The binder covered a largely hydrophobic patch on the DNA primase/polymerase bifunctional N-terminal domain-containing protein from Micrococcales, where a short helix, a strand and neighboring loops meet. All the structures here were predicted, and every verdict on binding was computed from them rather than measured.

Target sequence: MGSRTCAGCGEPINLRRAGAVTCSARCRKRVSRRPAHPVEMTSRARWVRRADDKRPLTISGTAGSSTNSRTWATYEDAVASSAGVGLGFVLNGDGIGVIDLDHAIVDGVILPWAAEILAANPGTFAEVSQSGEGVHIWGLLAAGRGRKIRDGRNVEFYSTGRYVALGTPVAGTTAALLPLNLPAHKIGVSIT

Starting binder, a 64-residue minibinder: QYEKIFERLLEEGNDPFMIQIAALTIIFHLADKGRYKEALEIFRRVFPDNPPAYQELYERLASQ

Folding the sequences together gives this model.
């Protein structure tokens, strides 16, 4: 019988009535470290390492490729690797996509158009890009052609055929991937 | 209640940029509901220097 059951809050607990219950679901979440990345991504073997210049690398440090699955690794192996300086994730059409907001941050201030798109996608994974100038919003997106919107905003979205270098997570956004709410210009990329 | 959510974000010692993004989410949500005064109060705390990129937003919030 665990005499000090709630390791998450450090409270002395013989709260078999309430403390154990409140410590089962919620404190267990607190004791488990906040995930570095959403489980929808970490459960897939599409991870690569990233060179300083954003080239994809295998976990051994050789050239990686967004089109050669033999160069991809599990999350665990990619995190354990010391190759390069960071992580990347391959978009491969299985339901995960990214809204890429380029040139969205100027002098540490997110631009209003980018902030609107972020606000329209609450609760899904967001991060500041590796360069510090962009934002990636990760979420659920059916496989389809990549699209670009160039109407005074630098918005692209992709679901396949691409490697994305991971950046710095926005605090509190790594719990899950949710369906992406794409910008109002649904056809910003026309066939022409 | 949004102020309380924002105060908690400040207390958690988050990176100033991450606070900015979270606050803007709250600001836009409040503005969408017509709660401009509350949005402006949070805006002033996050952007005390009123950056030029947000001048139009500021004026919209302040004139309501």
């Amino acid at each position: 019988m665990g005499s000090r059951t709630c390791a998450g809050c450090g409270e002395p607990i013989n709260l078999r009535r309430a403390g154990a219950v409140t410590c089962s679901a919620r404190c267990r979440k607190r004791v488990s470290r906040r995930p570095a990345h959403p489980v929808e991504m970490t459960s897939r073997a599409r991870w690569v390492r990233r060179a300083d210049d954003k080239r994809p690398l295998t976990i051994s440090g050789t050239a990686g490729s967004s089109t050669n699955s033999r160069t991809w690794a599990t999350y665990e192996d990619a995190v354990a690797s010391s190759a390069g300086v960071g992580l990347g994730f391959v978009l491969n059409g299985d339901g995960i996509g990214v809204i890429d907001l380029d040139h969205a941050i100027v002098d540490g201030v997110i631009l209003p158009w980018a902030a609107e798109i972020l606000a329209a996608n609450p609760g899904t994974f967001a991060e500041v890009s590796q360069s510090g100038e962009g934002v990636h919003i990760w979420g659920l997106l059916a496989a389809g052609r990549g699209r670009k919107i160039r109407d005074g905003r630098n918005v692209e979205f992709y679901s396949t055929g691409r490697y994305v270098a991971l950046g710095t997570p926005v605090a509190g956004t790594t719990a899950a991937l949710l369906p992406l709410n794409l910008p109002a210009h649904k056809i910003g990329v026309s066939i022409t | 209640q949004y102020e309380k959510i924002f105060e908690r974000l400040l207390e958690e010692g988050n990176d100033p940029f991450m606070i900015q993004i979270a606050a803007l989410t709250i600001i836009f949500h409040l503005a969408d509901k017509g709660r401009y005064k509350e949005a402006l109060e949070i805006f002033r705390r996050v952007f005390p220097d009123n950056p030029p990129a947000y001048q139009e937003l500021y004026e919209r919030l302040a004139s309501q």

The binder's second helix made most of the initial contacts, with F17, M18, Q20, I21, L24 and F28 facing the target. Y54 joined them from a loop. Each round mutated the parent sequence, meaning the best design up to that point, and was judged against it.

The first round introduced E12K and N14R, in the binder's first helix and the following loop. Neither old residue had a steady hold on the target. After these mutations, the binder was predicted to bind about as before, and the parent stayed. The new positive side chains found no lasting partners either.

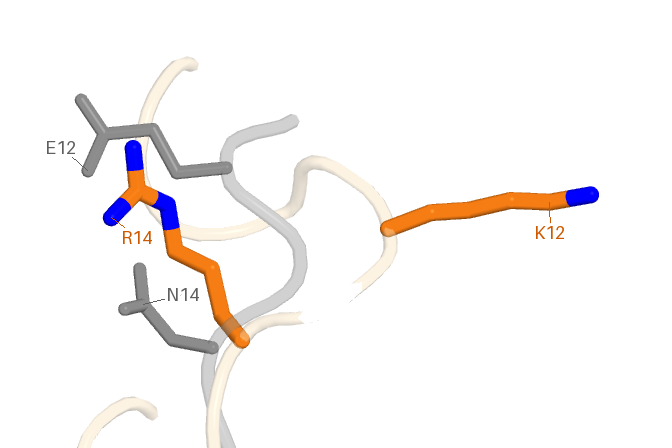
E12K and N14R, with the old binder laid onto the new pose and no target residue close enough to draw; in close-ups, old side chains are gray, new ones orange and target residues blue. Throughout, dashed lines are the polar contacts of just the one model drawn; the description keeps to bonds found in a majority of the models.

Round two combined Q20W and L24Y. Q20 had hydrogen-bonded to the backbone of target I110, and L24 had rested on target A115. In this binder, the pair reduced predicted binding and was dropped. No reliable pose emerged. The large rings may have crowded the interface, or the original hydrogen bond may have been missed.

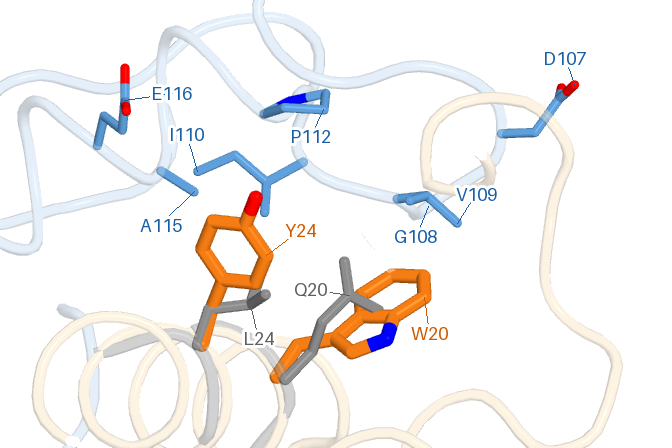
Q20W and L24Y laid onto the earlier pose, near target V109, I110, P112 and A115.

Next came A53F, at a loop alanine that only grazed target L111 and P112. The variant performed on par with the parent in the prediction and was not kept. Phenylalanine packed against target V109, L111 and P112, so there was room for a ring, but the extra contact brought no evident gain.

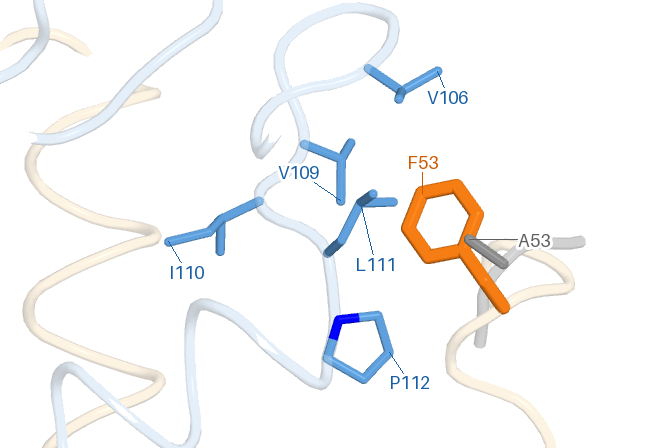
A53F beside target V109, L111 and P112.

Round four changed the same alanine with A53S and added I5T, at a first-helix position with no stable target contact. The binder ended up binding better in the model and became the parent sequence. S53 still only brushed target L111 and P112, and T5 stayed out of the interface, so the contacts did not explain the gain.

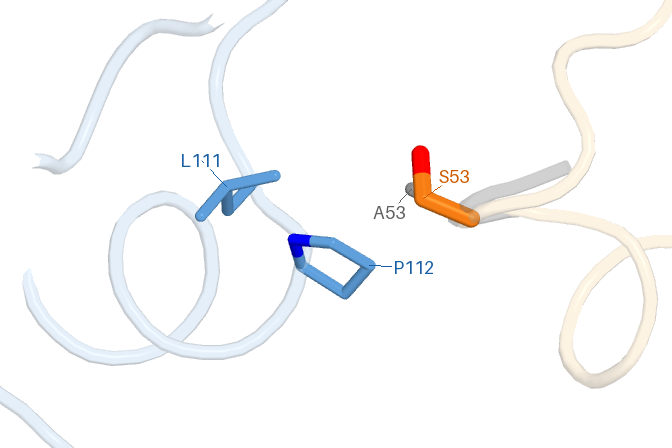
A53S near target L111 and P112, with the old binder laid onto the new pose.

D15V and P51R then altered two binder loops. D15 had lightly touched target V170 and A171, and P51 had skimmed target V109. Predicted binding deteriorated sharply, and the parent stayed. The variant could not be placed with confidence. Aspartate and proline often shape turns, so either could have mattered more than its faint contacts suggested.

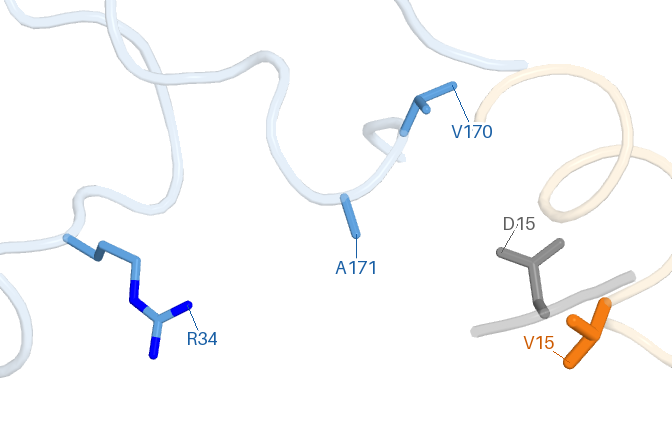
D15V near target R34, V170 and A171.

Round six paired E12D with Y54D. In this parent, E12 just reached target R33, while Y54 lay against target V109 and P112 and hydrogen-bonded to the I110 backbone. By the model's reckoning, this was a far weaker binder, and it was discarded. It had no dependable pose. A short, charged aspartate was probably a poor substitute for a ring on that nonpolar surface.

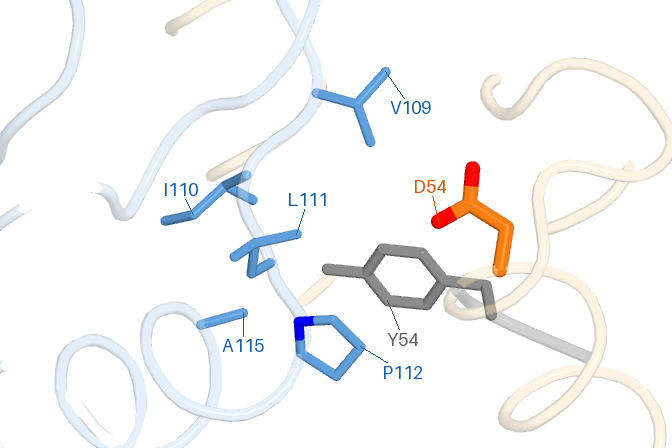
Y54D laid onto the earlier pose, beside target V109, I110 and P112.

Y54F changed that same tyrosine, alongside S53L at the serine that grazed target L111 and P112. After these mutations, the binder was expected to bind much more loosely, and neither was kept. The pose was again uncertain. Phenylalanine retains the ring but lacks the hydroxyl, pointing to the lost hydrogen bond, although leucine may have contributed.

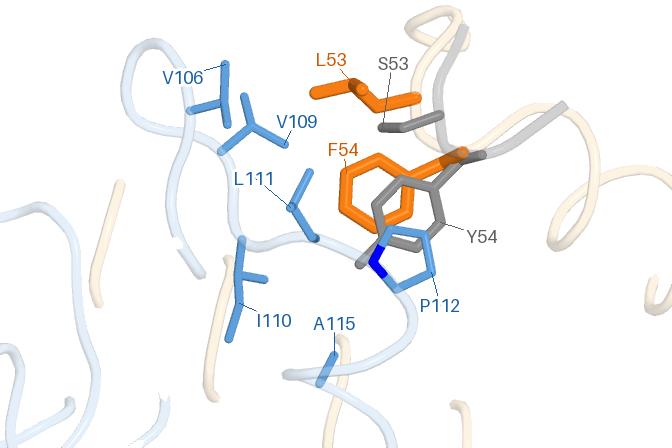
Y54F and S53L near target V109, I110, L111 and P112.

Round eight brought E12M and Q20E. E12 had only its faint contact with target R33. Q20 packed against target V109 and I110 and hydrogen-bonded to the backbone at G108 and I110. The pair greatly reduced predicted binding and was rejected. The model found no convincing pose. Glutamate has nearly glutamine's shape but cannot normally donate a hydrogen bond, which may have left a backbone carbonyl facing a negative charge.

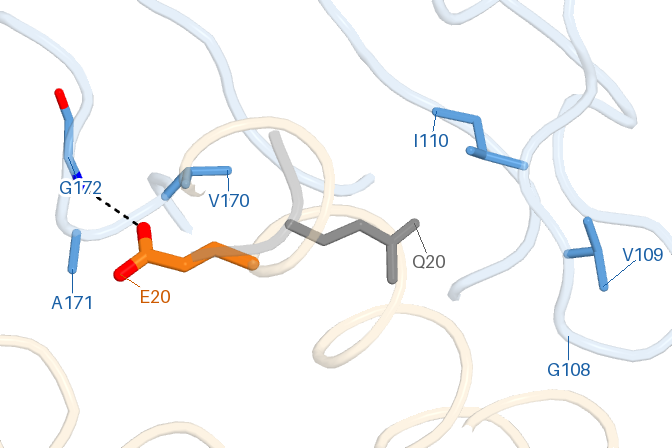
Q20E beside target G108, V109 and I110.

E12D and Q20V replaced the same two residues, one near target R33 and the other bonded to the target's backbone. This variant performed far worse than the parent in the prediction and was set aside. It too lacked a trustworthy pose. Valine's side chain cannot hydrogen-bond, and the setbacks with tryptophan, glutamate and valine together suggested a need for the glutamine amide, though none was tested alone.

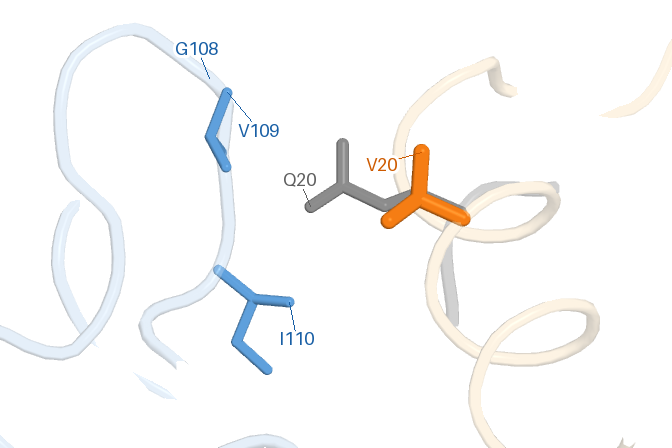
Q20V laid onto the earlier pose, beside target G108, V109 and I110.

Round ten made a single mutation, M18D. The methionine had spread across the target loop formed by V170, A171, G172 and T173. The binder ended up binding far better in the model and became the new parent. Its pose shifted, D18 packed against target A171, and binder I21 gained contact with target V170. The shorter side chain may have let the helix settle more favorably, and its charge may have suited the nearby target R26.

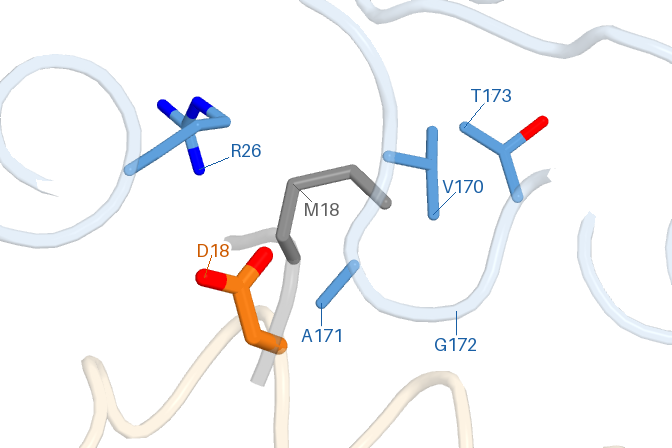
M18D near target R26 and the loop from V170 to T173.

F17Y and F28E came next, at opposite ends of the binding helix. F17 had packed against target I105 and V128, and F28 against target A115, E116 and A119. Predicted binding deteriorated steeply, so the parent stayed. Y17 kept the old contacts and added target G108 and I110, but E28 held on to nothing. The pose moved, making some new contacts while pulling binder L24 and T25 off target A115 and A119. Losing the ring and putting an acid near target E116 seemed the likelier cause.

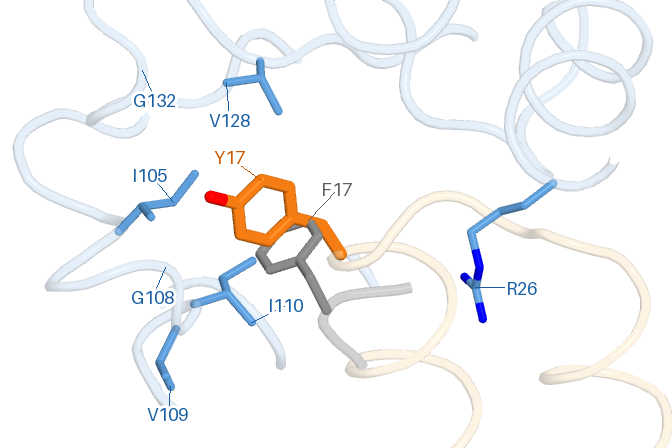
F17Y among target I105, G108, I110 and V128.

Round twelve combined I21Y with F28T. I21 had nestled against target I110, L118 and V170, while F28 covered the target helix. By the model's reckoning, the variant was a weaker binder, and it was dropped. In a shifted pose, Y21 traded target I110 for T173, and T28 reached only A119, which binder T25 no longer touched. Threonine was probably too small to replace the ring, and tyrosine may also have displaced the helix.

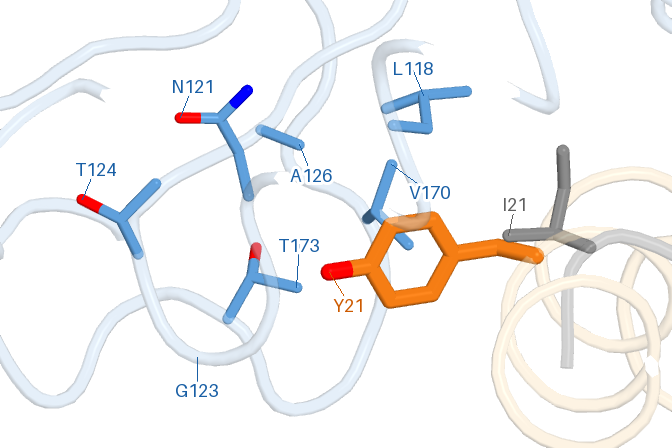
I21Y near target L118, V170 and T173.

E38A and E56D changed the binder's third and fourth helices, where neither glutamate had a steady target contact. After these mutations, the binder was predicted to bind more tightly, and it took over as parent. The new residues made no lasting contacts either, but binder Q20 regained its hydrogen bond to the target G108 backbone, and binder F47 packed against target V109. The benefit was presumably indirect and could not be assigned to either mutation.

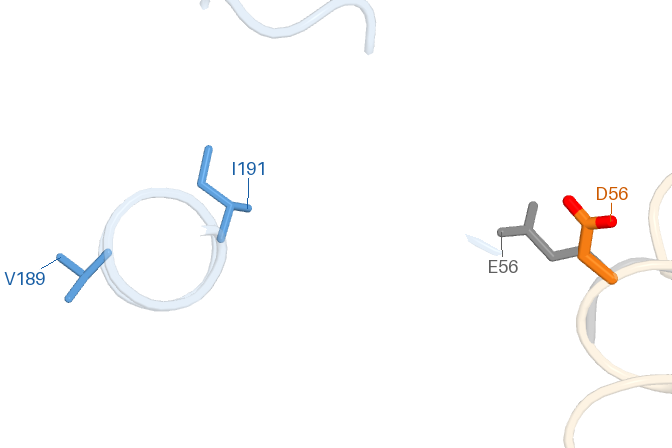
E56D with target V189 and I191.

Round fourteen introduced F28Y, at the ring covering target A115, E116 and A119, and S53P, at the serine skimming target L111 and P112. The pair cut predicted binding severely and was not kept. Y28 retained the ring's contacts, and P53 packed against both of the serine's neighbors. Binder D15 gained a salt bridge to target R30, among other additions, but binder F17, D18 and F47 lost contacts with target I110, A171 and V109, respectively. Proline's rigidity or the added hydroxyl may have disturbed the wider fit.

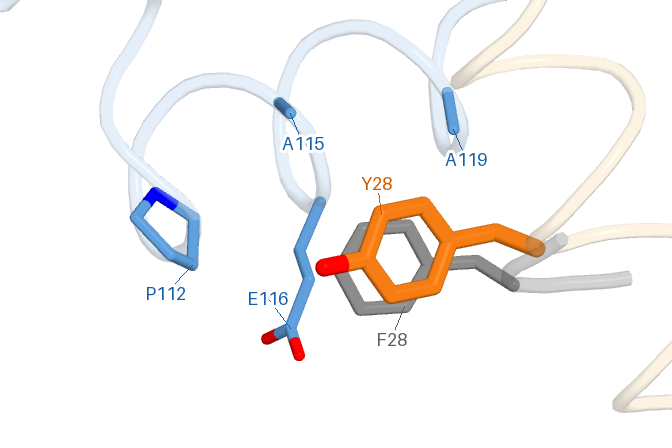
F28Y beside target P112, A115, E116 and A119.

T25I and H29N both involved target A119, which T25 had packed against and whose backbone H29 had hydrogen-bonded. The variant performed worse than the parent in the prediction and was discarded. I25 additionally reached target L118, but N29 only brushed A119. Binder D18 lost its bond to the target A171 backbone, and binder F17 lost touch with target I110. The added packing apparently did not make up for these losses.

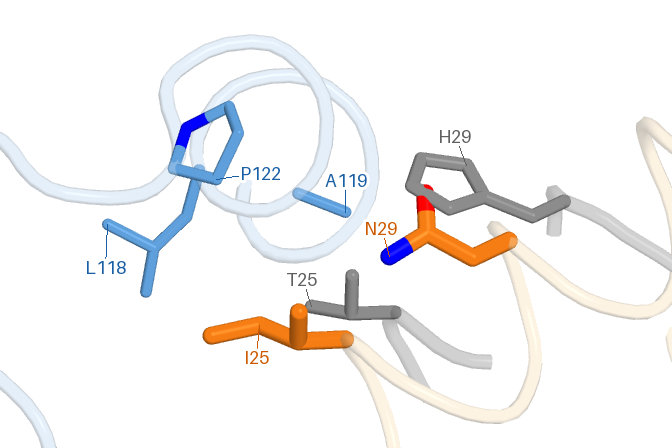
T25I and H29N near target L118, A119 and P122.

Round sixteen made A62K, at a fourth-helix alanine with no consistent target contact. The binder ended up binding worse in the model, and the parent stayed. Lysine found no partner, while target V109 lost contact with binder F47 and gained it with binder Q20. Why this mutation hurt was unclear.

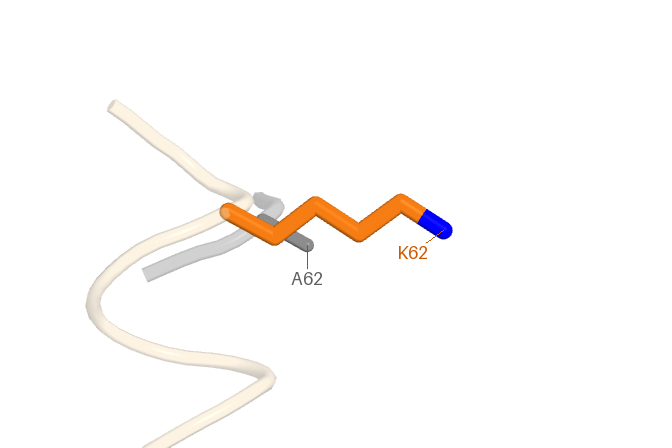
A62K, with no target residue close enough to draw.

G13Y replaced a loop glycine that had no steady target contact, and F28V replaced the ring lying on the target helix. Predicted binding deteriorated greatly, and the pair was rejected. Y13 reached target A171, but V28 made no stable contact. As the pose shifted, binder I21, L24 and T25 lost target V170, A115 and A119, respectively. This resembled the other variants without a ring at position 28, although losing a flexible glycine may also have mattered.

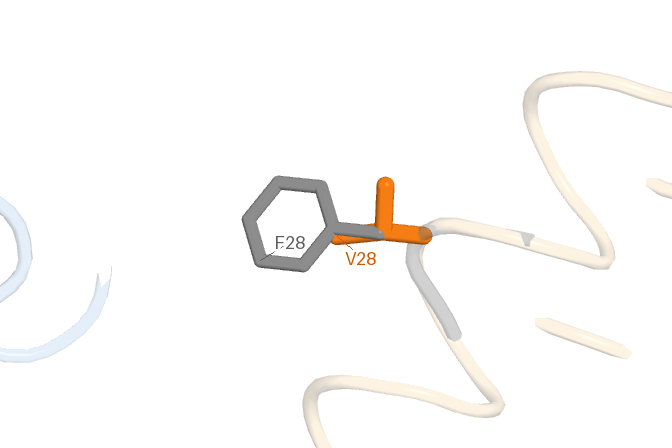
F28V, with the old binder laid onto the new pose and no target residue close enough to draw.

The best design overall came from round thirteen and carried I5T, M18D, E38A, A53S and E56D. It was predicted to bind far better than the start, with a confidently modelled interface.

Final binder: QYEKTFERLLEEGNDPFDIQIAALTIIFHLADKGRYKAALEIFRRVFPDNPPSYQDLYERLASQ

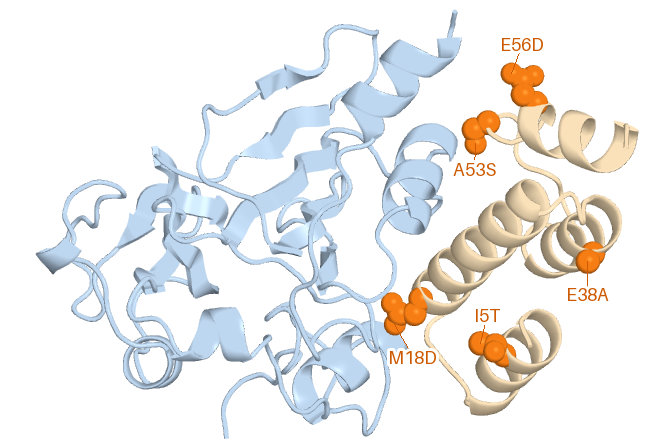
The whole final complex, with the target pale blue, the binder pale orange and side chains that differ from the start as orange spheres.

Against this target, the predictions favored a helix with a hydrophobic face: F17 on target I105, I110 and V128, I21 on target I110, L118 and V170, and L24, T25 and F28 along the target helix from A115 to A119. Phenylalanine looked best at position 28, though its replacements always came with another mutation.

They also favored polar groups able to meet the target's exposed backbone: the Q20 amide at G108 and I110, the Y54 hydroxyl at I110, and H29 at A119. Binder Y54 and F47 also covered target V109. The clearest single gain came from the short, acidic D18, which in the final model bonded to the target A171 backbone and formed a salt bridge with target R26, while binder N14 hydrogen-bonded to target K29.

The changes to avoid, on these predictions, were those that gave up the backbone hydrogen bonds or put a small or acidic residue at position 28. Extra bulk at positions 25 and 53 added contacts without giving a better predicted binder.